# Substitutions in a minibinder against a Fis family transcriptional regulator

The target is a Fis family transcriptional regulator from Burkholderiaceae.

Target sequence: MTDTRTFATSMSSKRRGAGASRPRKHLTKTMLLPMDEACAREQSLSFHLALVACRNGHGNTHLFNELIRTAYVAWFLQQDGYGSEPAVTFKTAEHAVEAALELAHHSGEWVLAEDTICVFERLLALHDRQLATAPMHKVIDAQRRLRQFLAGTANSPVPDTDRADVS

Starting binder sequence: MSREERRERRERMLEELARAKEVMKRLKPLLRKVLDRRLRQVDEDGGGDEEAKRRLRRIFDRMPEQVYASMLEKIREKYAAA

Structure prediction before any mutation:
């Protein structure tokens, strides 16, 4: 029992278990290749349907959260070299969702600002390309970073594009 | 609450439920256009993979359900709080 402290920690350490956490050929293949085209089409359909509902005044908290979470995953993938949209594109999407949620809270109306629809279309198109080209392990990592952001205290994973006078 | 007041609240709730259904009738064709484009892409890319198309249709079916359920939840909350 006394040596289980070091032995158990060493035996369960990430260093020794790294290969064991990927024991199957499918997991390895998934991690090195982009996701299956069928899976990518399915996710793309979900995101684009959410935008159609939101732009037509029939969004809800779930759909707007889906849009902004997709934008954040796209941001994380871009940080890894998948895409080149300006940071302001992501900030505009973030502000549009924030505004929609605030308006819905006060009025019950769900409005996606008309001038931001093209921003979401660009981000969803970016994400479609990311799903087609990024190795699956990069997508998994971006989704993990999203979960870490949501569990943390930061207001946004996207840096302010204007200045650092917000505090 | 009086019987007439309960009847009036129920009538308003039923009107909002009918309106929610009408919204879904207008929204579904717009969502269908997105689905149809993706089904055409499957036909163009792979010659009509029927399983892939069936999975896309299943995803499409879930979106109207989510929107409708959200509308119903808001209606229930509104009339429960009164």
């Amino acid at each position: 029992m006394t040596d289980t402290r070091t032995f158990a920690t060493s035996m369960s350490s990430k260093r020794r278990g790294a290969g064991a956490s990927r024991p199957r050929k499918h997991l390895t293949k998934t991690m090195l290749l982009p996701m299956d085209e069928a899976c990518a089409r399915e996710q793309s359909l979900s995101f684009h349907l959410a935008l159609v509902a939101c732009r037509n005044g029939h969004g809800n908290t779930h759909l707007f959260n889906e849009l902004i979470r997709t934008a954040y995953v796209a941001w994380f993938l871009q940080q890894d070299g998948y895409g080149s949209e300006p940071a302001v594109t992501f900030k505009t999407a973030e502000h549009a969702v924030e505004a929609a949620l605030e308006l819905a809270h006060h009025s019950g109306e769900w409005v996606l600002a008309e001038d931001t629809i093209c921003v979401f279309e660009r981000l969803l198109a970016l994400h479609d390309r990311q799903l087609a080209t990024a190795p699956m392990h990069k997508v998994i990592d971006a989704q993990r970073r999203l979960r870490q952001f949501l569990a943390g205290t930061a207001n946004s994973p996207v840096p302010d594009t204007d200045r650092a006078d917000v505090s | 609450m009086s019987r007439e007041e309960r009847r009036e609240r129920r009538e308003r709730m039923l009107e909002e439920l009918a309106r929610a259904k009408e919204v879904m009738k207008r929204l579904k064709p717009l969502l269908r256009k997105v689905l149809d484009r993706r089904l055409r892409q499957v036909d163009e890319d792979g010659g009509g993979d029927e399983e892939a198309k069936r999975r896309l249709r299943r995803i499409f079916d879930r979106m109207p359900e989510q929107v409708y359920a959200s509308m119903l939840e808001k209606i229930r909350e509104k009339y429960a709080a009164a």

All structures and binding outcomes described here are computed predictions, not measurements.

## Candidate 1: V23->T/D45->Y

The V23->T/D45->Y variant is predicted to bind far less avidly than the starting design, which remains the current lead. In the binder's first helix, V23 rests against target H58, and D45 forms a salt bridge with target R41. Threonine makes the first site more polar, while tyrosine removes the charge from the second. The variant cannot be placed reliably on the target, and either substitution could be responsible.

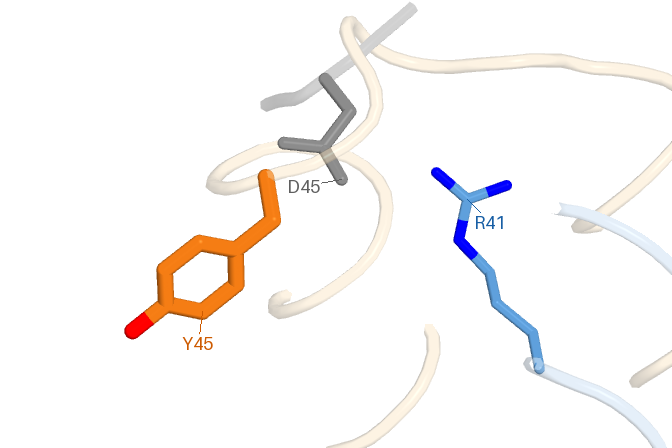
D45->Y overlaid on the earlier pose beside target R41, with the old side chain gray, the new one orange and the target blue. Each close-up shows one of several predicted models, with close polar atoms joined by dashes; the description keeps to bonds found in a majority of the models.

## Candidate 2: L27->Q

Relative to the current lead, L27->Q is predicted to strongly disfavor complex formation. Binder L27, in the first helix, lies against target A53 and H58, whereas the glutamine variant has no dependable binding position. A polar amide probably suits this patch poorly, since it would give up water without finding good hydrogen-bond partners.

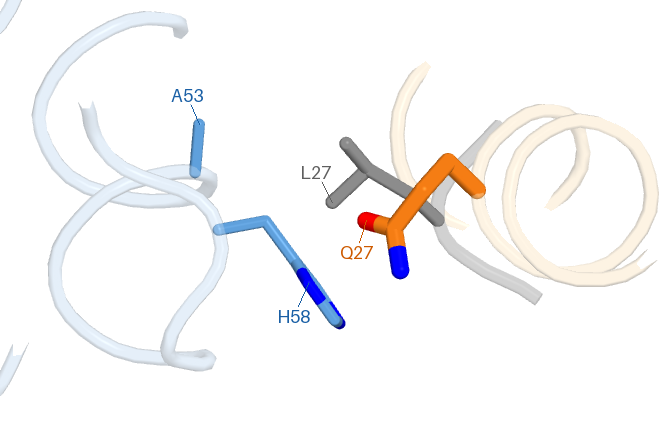
L27->Q overlaid on the earlier pose, with target A53 and H58.

## Candidate 3: A52->L

A52->L seems to help predicted binding, and this variant becomes the current lead. Alanine at this second-helix position makes no consistent contact, but leucine reaches target A38 and R41. The longer side chain plausibly extends the nonpolar interface, because even a charged residue such as arginine offers a hydrocarbon stem to pack against.

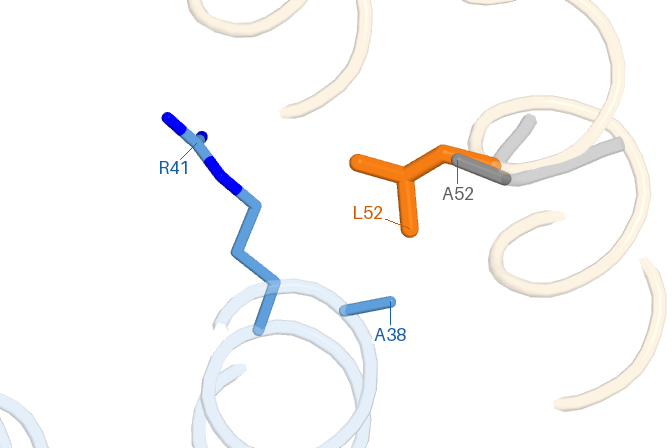
A52->L with target A38 and R41.

## Candidate 4: I59->M

The I59->M variant is expected to bind much less avidly than the current lead and is set aside. Both side chains sit against target E42, L45 and S46 from the second helix. Elsewhere, binder F60 gains contact with target L49, and binder D45 is no longer close to the like-charged target E37. These contacts do not explain the loss. Possibly the site prefers a compact, branched residue to a long, flexible one.

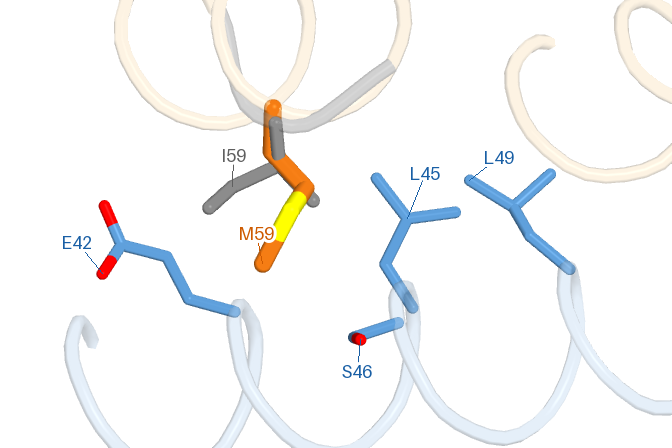
I59->M with target E42, L45, S46 and L49.

## Candidate 5: L56->V/V67->E

In the prediction, L56->V/V67->E greatly disfavors complex formation, so the current lead stays. Both positions lie in the second helix, where L56 fits against target R41, E42 and L45, and V67 only grazes target H58, N60 and L63. No trustworthy arrangement emerges for the variant. Valine may be too short to replace leucine, or glutamate may bring an unwelcome charge to the interface edge.

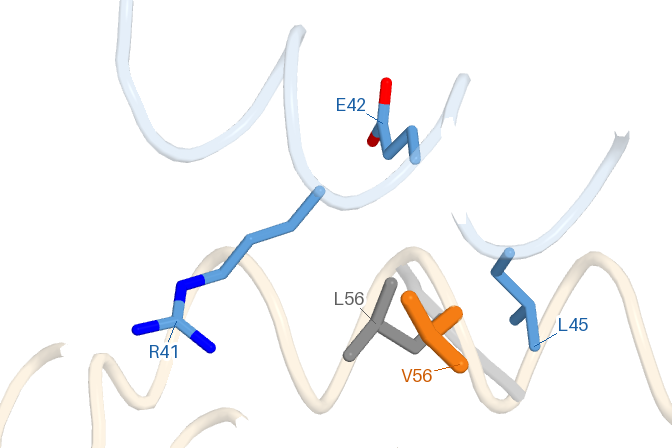
L56->V overlaid on the earlier pose, with target R41, E42 and L45.

## Candidate 6: R38->L/M63->W

R38->L/M63->W appears to hurt modelled binding severely and is not kept. Binder R38, in the first helix, both packs against and hydrogen bonds to target S44 and H48. Leucine cannot make those bonds and meets target R41 and L45 instead. In the second helix, tryptophan retains methionine's contacts with target L49 and L63 and adds A50 and A53.

Binder Q41 also gains a hydrogen bond to target R41, while binder R55 loses its packing against target E42. New contacts need not mean improvement: the lost arginine bonds, the bulky ring or both may outweigh them.

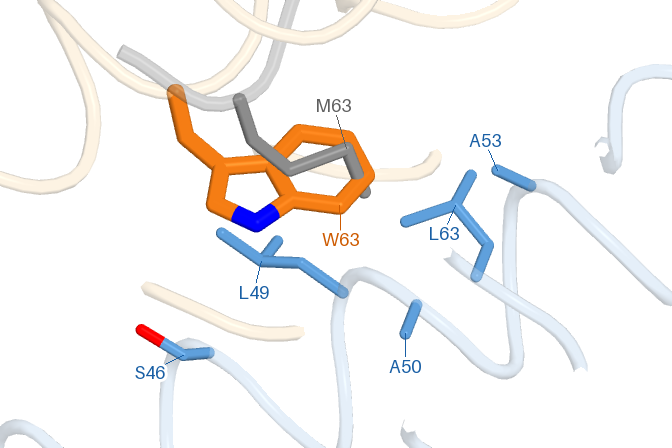
M63->W with target S46, L49, A50, A53 and L63.

## Candidate 7: R55->M/F60->L

The R55->M/F60->L variant is predicted to bind far less avidly than the current lead and is dropped. In the second helix, R55 lies along target E42 and forms a salt bridge with it, while F60 lightly brushes target L45 and L49. The variant's placement is uncertain. Losing the charge pair is a plausible cause, although the smaller side chain at binder position 60 may contribute.

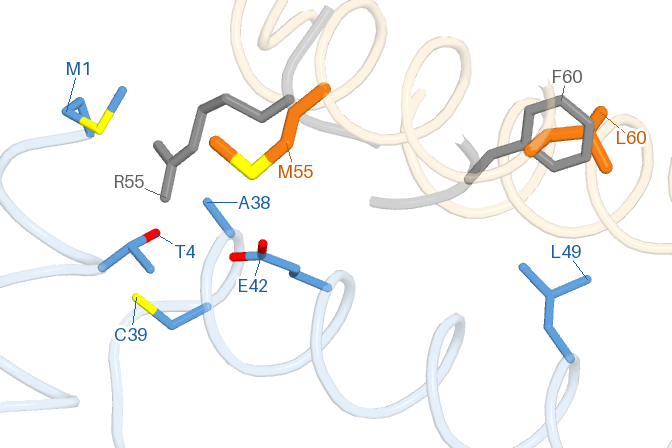
R55->M/F60->L with target residues including A38, C39, E42 and L49.

## Candidate 8: Q41->A/L56->I

Relative to the current lead, Q41->A/L56->I is computed to sharply disfavor complex formation, and neither substitution is retained. Binder Q41, in the first helix, scarcely reaches target R41, whereas binder L56 is seated against target R41, E42 and L45. The variant finds no well-defined position. Isoleucine, like valine, branches closer to the backbone than leucine and may fit poorly here, but neither replacement is tested alone.

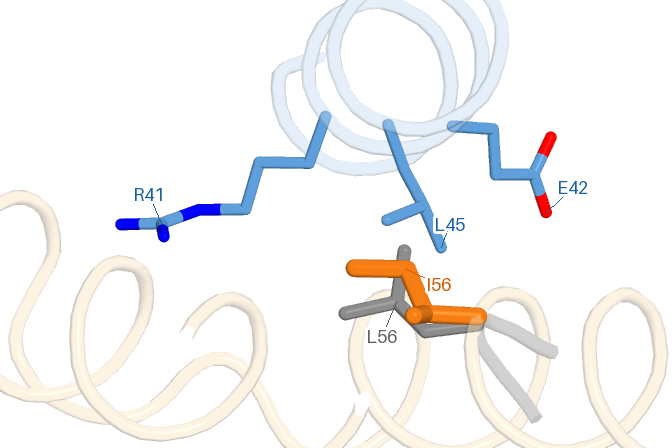
L56->I overlaid on the earlier pose, with target R41, E42 and L45.

## Candidate 9: L30->H/R38->V

L30->H/R38->V seems to hurt predicted binding badly, leaving the current lead in place. In the first helix, L30 contacts target N56, and R38 hydrogen bonds to target S44 and H48. The variant's contacts cannot be assigned with confidence. Valine, like leucine before it, lacks arginine's reach and side-chain donors, which suggests that these matter, though the new histidine could also be costly.

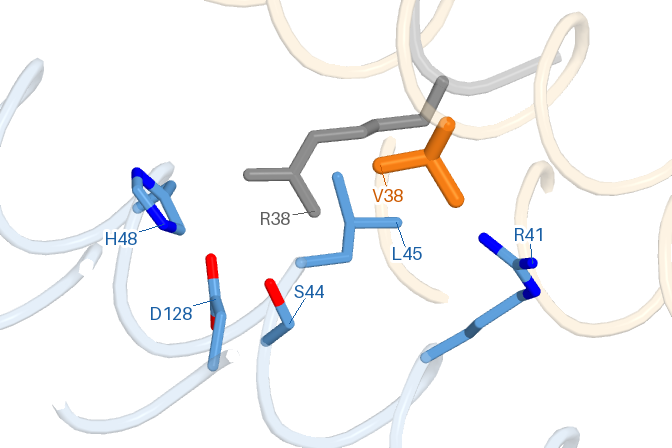
R38->V with target R41, S44, L45, H48 and D128.

## Candidate 10: I59->M/F60->L

The I59->M/F60->L variant is expected to bind much less avidly than the current lead and is discarded. Binder I59 nestles against target E42, L45 and S46, and its neighbor F60 skims target L45 and L49. With both replaced, no reliable complex emerges. I59->M already causes a large predicted loss alone, so the pair shows only that F60->L does not rescue it.

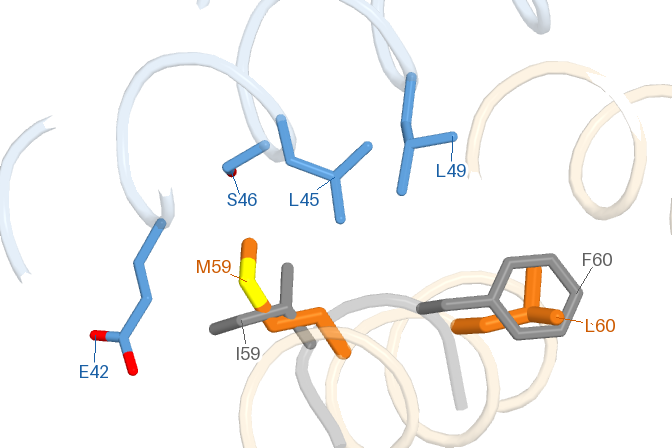
I59->M/F60->L with target E42, L45, S46 and L49.

## Candidate 11: L30->M/M63->Y

Compared with the current lead, L30->M/M63->Y is predicted to heavily disfavor complex formation and is not adopted. Methionine at binder position 30 preserves the contact with target N56. Tyrosine at binder position 63 still meets target L49 and L63, and it adds packing against target A50 and a hydrogen bond to that residue's backbone. The contacts offer no clear cause, though this is the second large loss involving an aromatic ring at position 63.

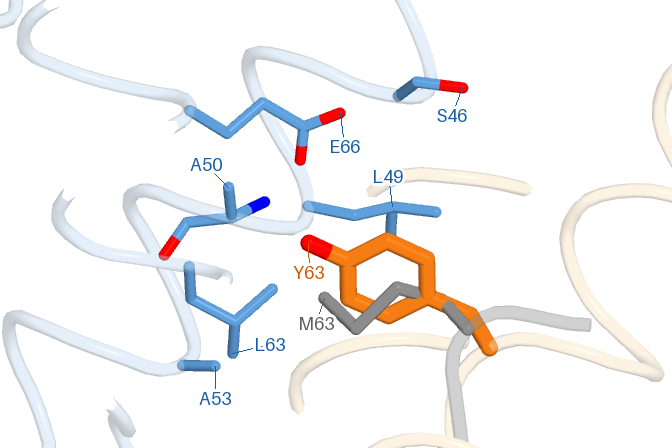
M63->Y with target S46, L49, A50, A53, L63 and E66.

## Candidate 12: L31->A/L35->F

L31->A/L35->F seems to matter little for predicted binding, and the current lead is unchanged. In the first helix, L31 packs against target L49 and V52, which alanine hardly reaches. Binder position 35 only grazes target L45 with either side chain. Meanwhile, binder R38 gains a salt bridge with target D128. Either the leucine at position 31 is dispensable, or the other changes compensate for its loss.

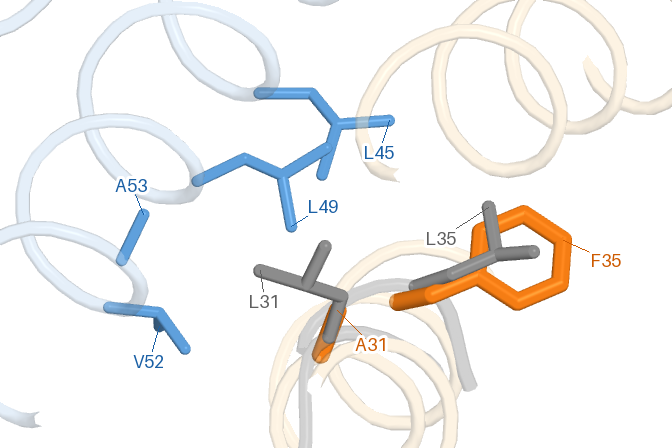
L31->A/L35->F with target L45, L49, V52 and A53.

## Candidate 13: R19->Q/I59->V

The R19->Q/I59->V variant is predicted to bind more avidly than the current lead and replaces it, carrying A52->L along. Binder position 19, in the first helix, has no lasting target contact before or after. Valine at position 59 keeps isoleucine's contacts with target E42, L45 and S46, while binder R38 now packs against target L45 and binder F60 against target L49.

A smaller branched residue may let its neighbors settle closer, which would also fit the poor result with methionine. Still, I59->V is not tested alone, so R19->Q may share the credit.

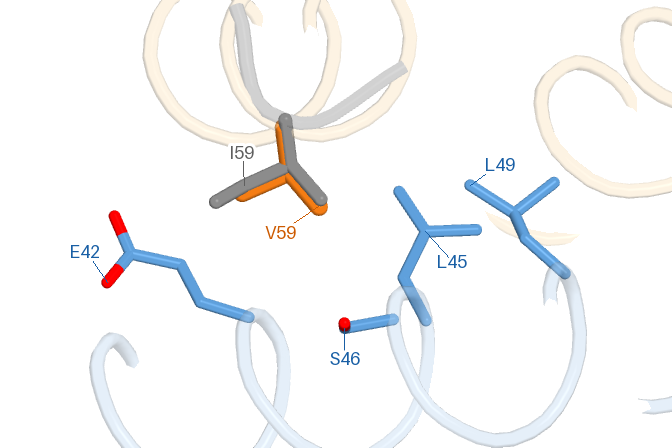
I59->V with target E42, L45, S46 and L49.

## Candidate 14: L35->E

Relative to the current lead, L35->E is expected to strongly disfavor complex formation and is rejected. Binder L35 makes only glancing contact with target L45, yet the variant has no convincing placement. Phenylalanine is tolerated here alongside L31->A, so the likely problem is a charge next to nonpolar surface. Glutamate might also disturb the packing between the binder's own helices.

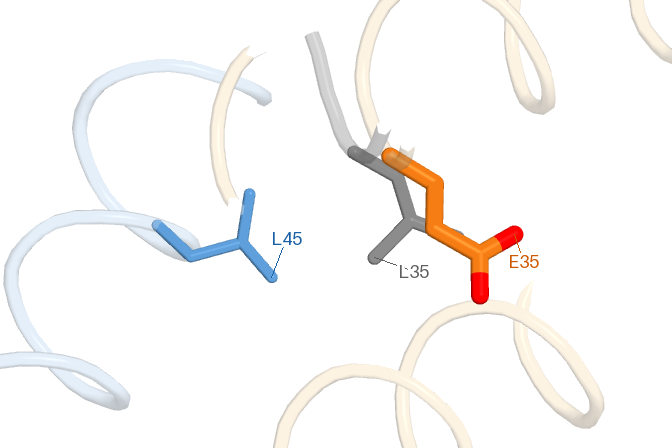
L35->E overlaid on the earlier pose, with target L45.

## Candidate 15: L52->Q

L52->Q appears to hurt computed binding greatly, so leucine stays. Binder L52 rests on target A38 and R41, whereas the glutamine variant cannot be positioned with confidence. Glutamine is long enough to reach the same patch but ends in a polar amide. Together with the gain from A52->L, this suggests that the site rewards nonpolar surface as well as reach.

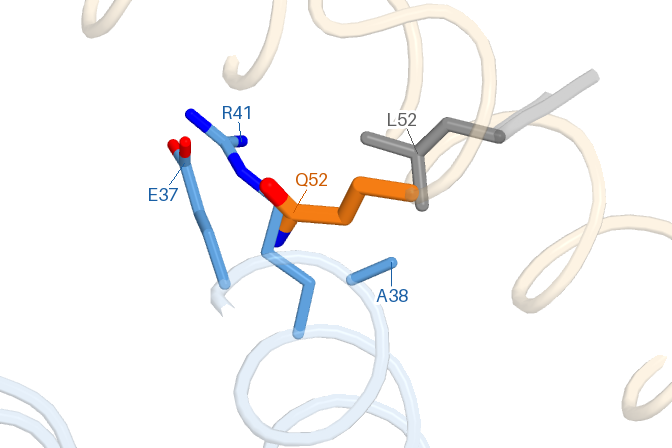
L52->Q overlaid on the earlier pose, with target E37, A38 and R41.

## Candidate 16: D61->E/Q66->E

The D61->E/Q66->E variant is expected to bind more avidly than the current lead, and both substitutions are carried forward. In the second helix, position 61 makes no steady target contact with either residue. Binder Q66 only brushes target H62, but glutamate packs against it and hydrogen bonds to target N60. Binder S70 also gains contact with target N60, while binder L30 loses its packing against target N56.

A carboxylate is a good acceptor for an asparagine amide, so the new bond may secure this end of the interface. D61->E could also help indirectly, since glutamate favors helices more than aspartate does.

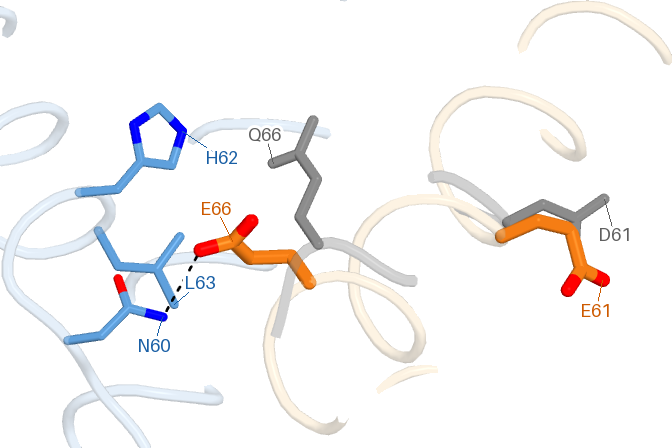
D61->E/Q66->E with target N60, H62 and L63.

## Candidate 17: M63->F

Relative to the current lead, M63->F is predicted to disfavor complex formation and is not kept. Phenylalanine meets target L49, A50 and L63, just as methionine does. Elsewhere, binder L27, L30 and V34 gain packing against target A53, N56 and V52, respectively, while binder R38, F60 and S70 lose theirs against target S44, L49 and N60. The rigid ring may shift the whole binder where flexible methionine adapts, an interpretation consistent with the tryptophan and tyrosine variants.

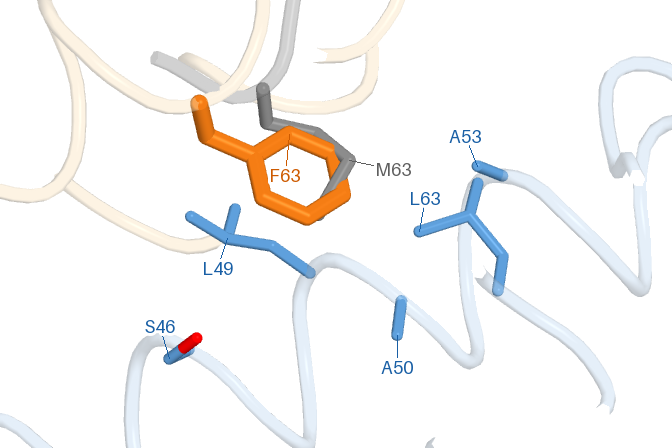
M63->F with target S46, L49, A50, A53 and L63.

## The final design and what the target favors

The best design is candidate 16, which carries R19->Q/A52->L/I59->V/D61->E/Q66->E and is predicted to bind far better than the starting design, with a confidently modelled interface.

Final binder sequence: MSREERRERRERMLEELAQAKEVMKRLKPLLRKVLDRRLRQVDEDGGGDEELKRRLRRVFERMPEEVYASMLEKIREKYAAA

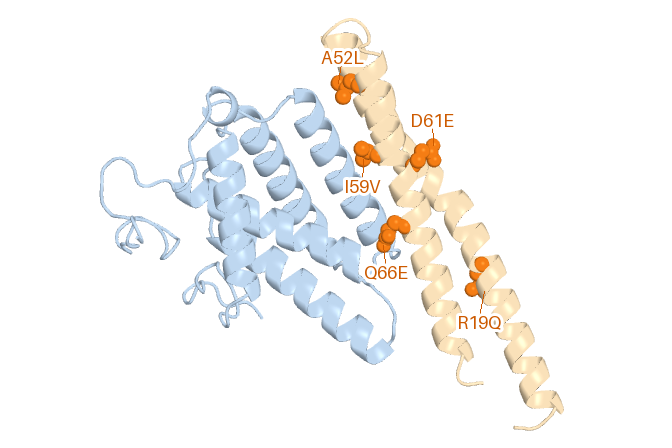
The whole final complex, with the target pale blue, the binder pale orange and the side chains that differ from the start as orange spheres.

The predictions favor a largely nonpolar binder face along the target helix from A38 to A53. On the binder's second helix, this means leucine at 52, a compact branched residue at 59 and flexible methionine at 63, with less direct support for leucine at 56. On its first helix, positions 27 and 35 appear to need nonpolar side chains, while 31 can shrink, at least alongside L35->F. Binder V34 and F60 add packing against target L49, and binder V23 against target H58.

Around that face, the favored design supplies polar partners: binder R38 for target S44, binder D45 for target R41, binder R55 for target E42, and binder E66 and S70 for target N60. Their individual importance is less certain, because none is changed alone.

The predictions argue against polar replacements at binder positions 27 and 52, a negative charge at 35, methionine at 59 and aromatic rings at 63. More tentatively, they discourage valine or isoleucine at 56 and nonpolar replacements for the arginines at 38 and 55.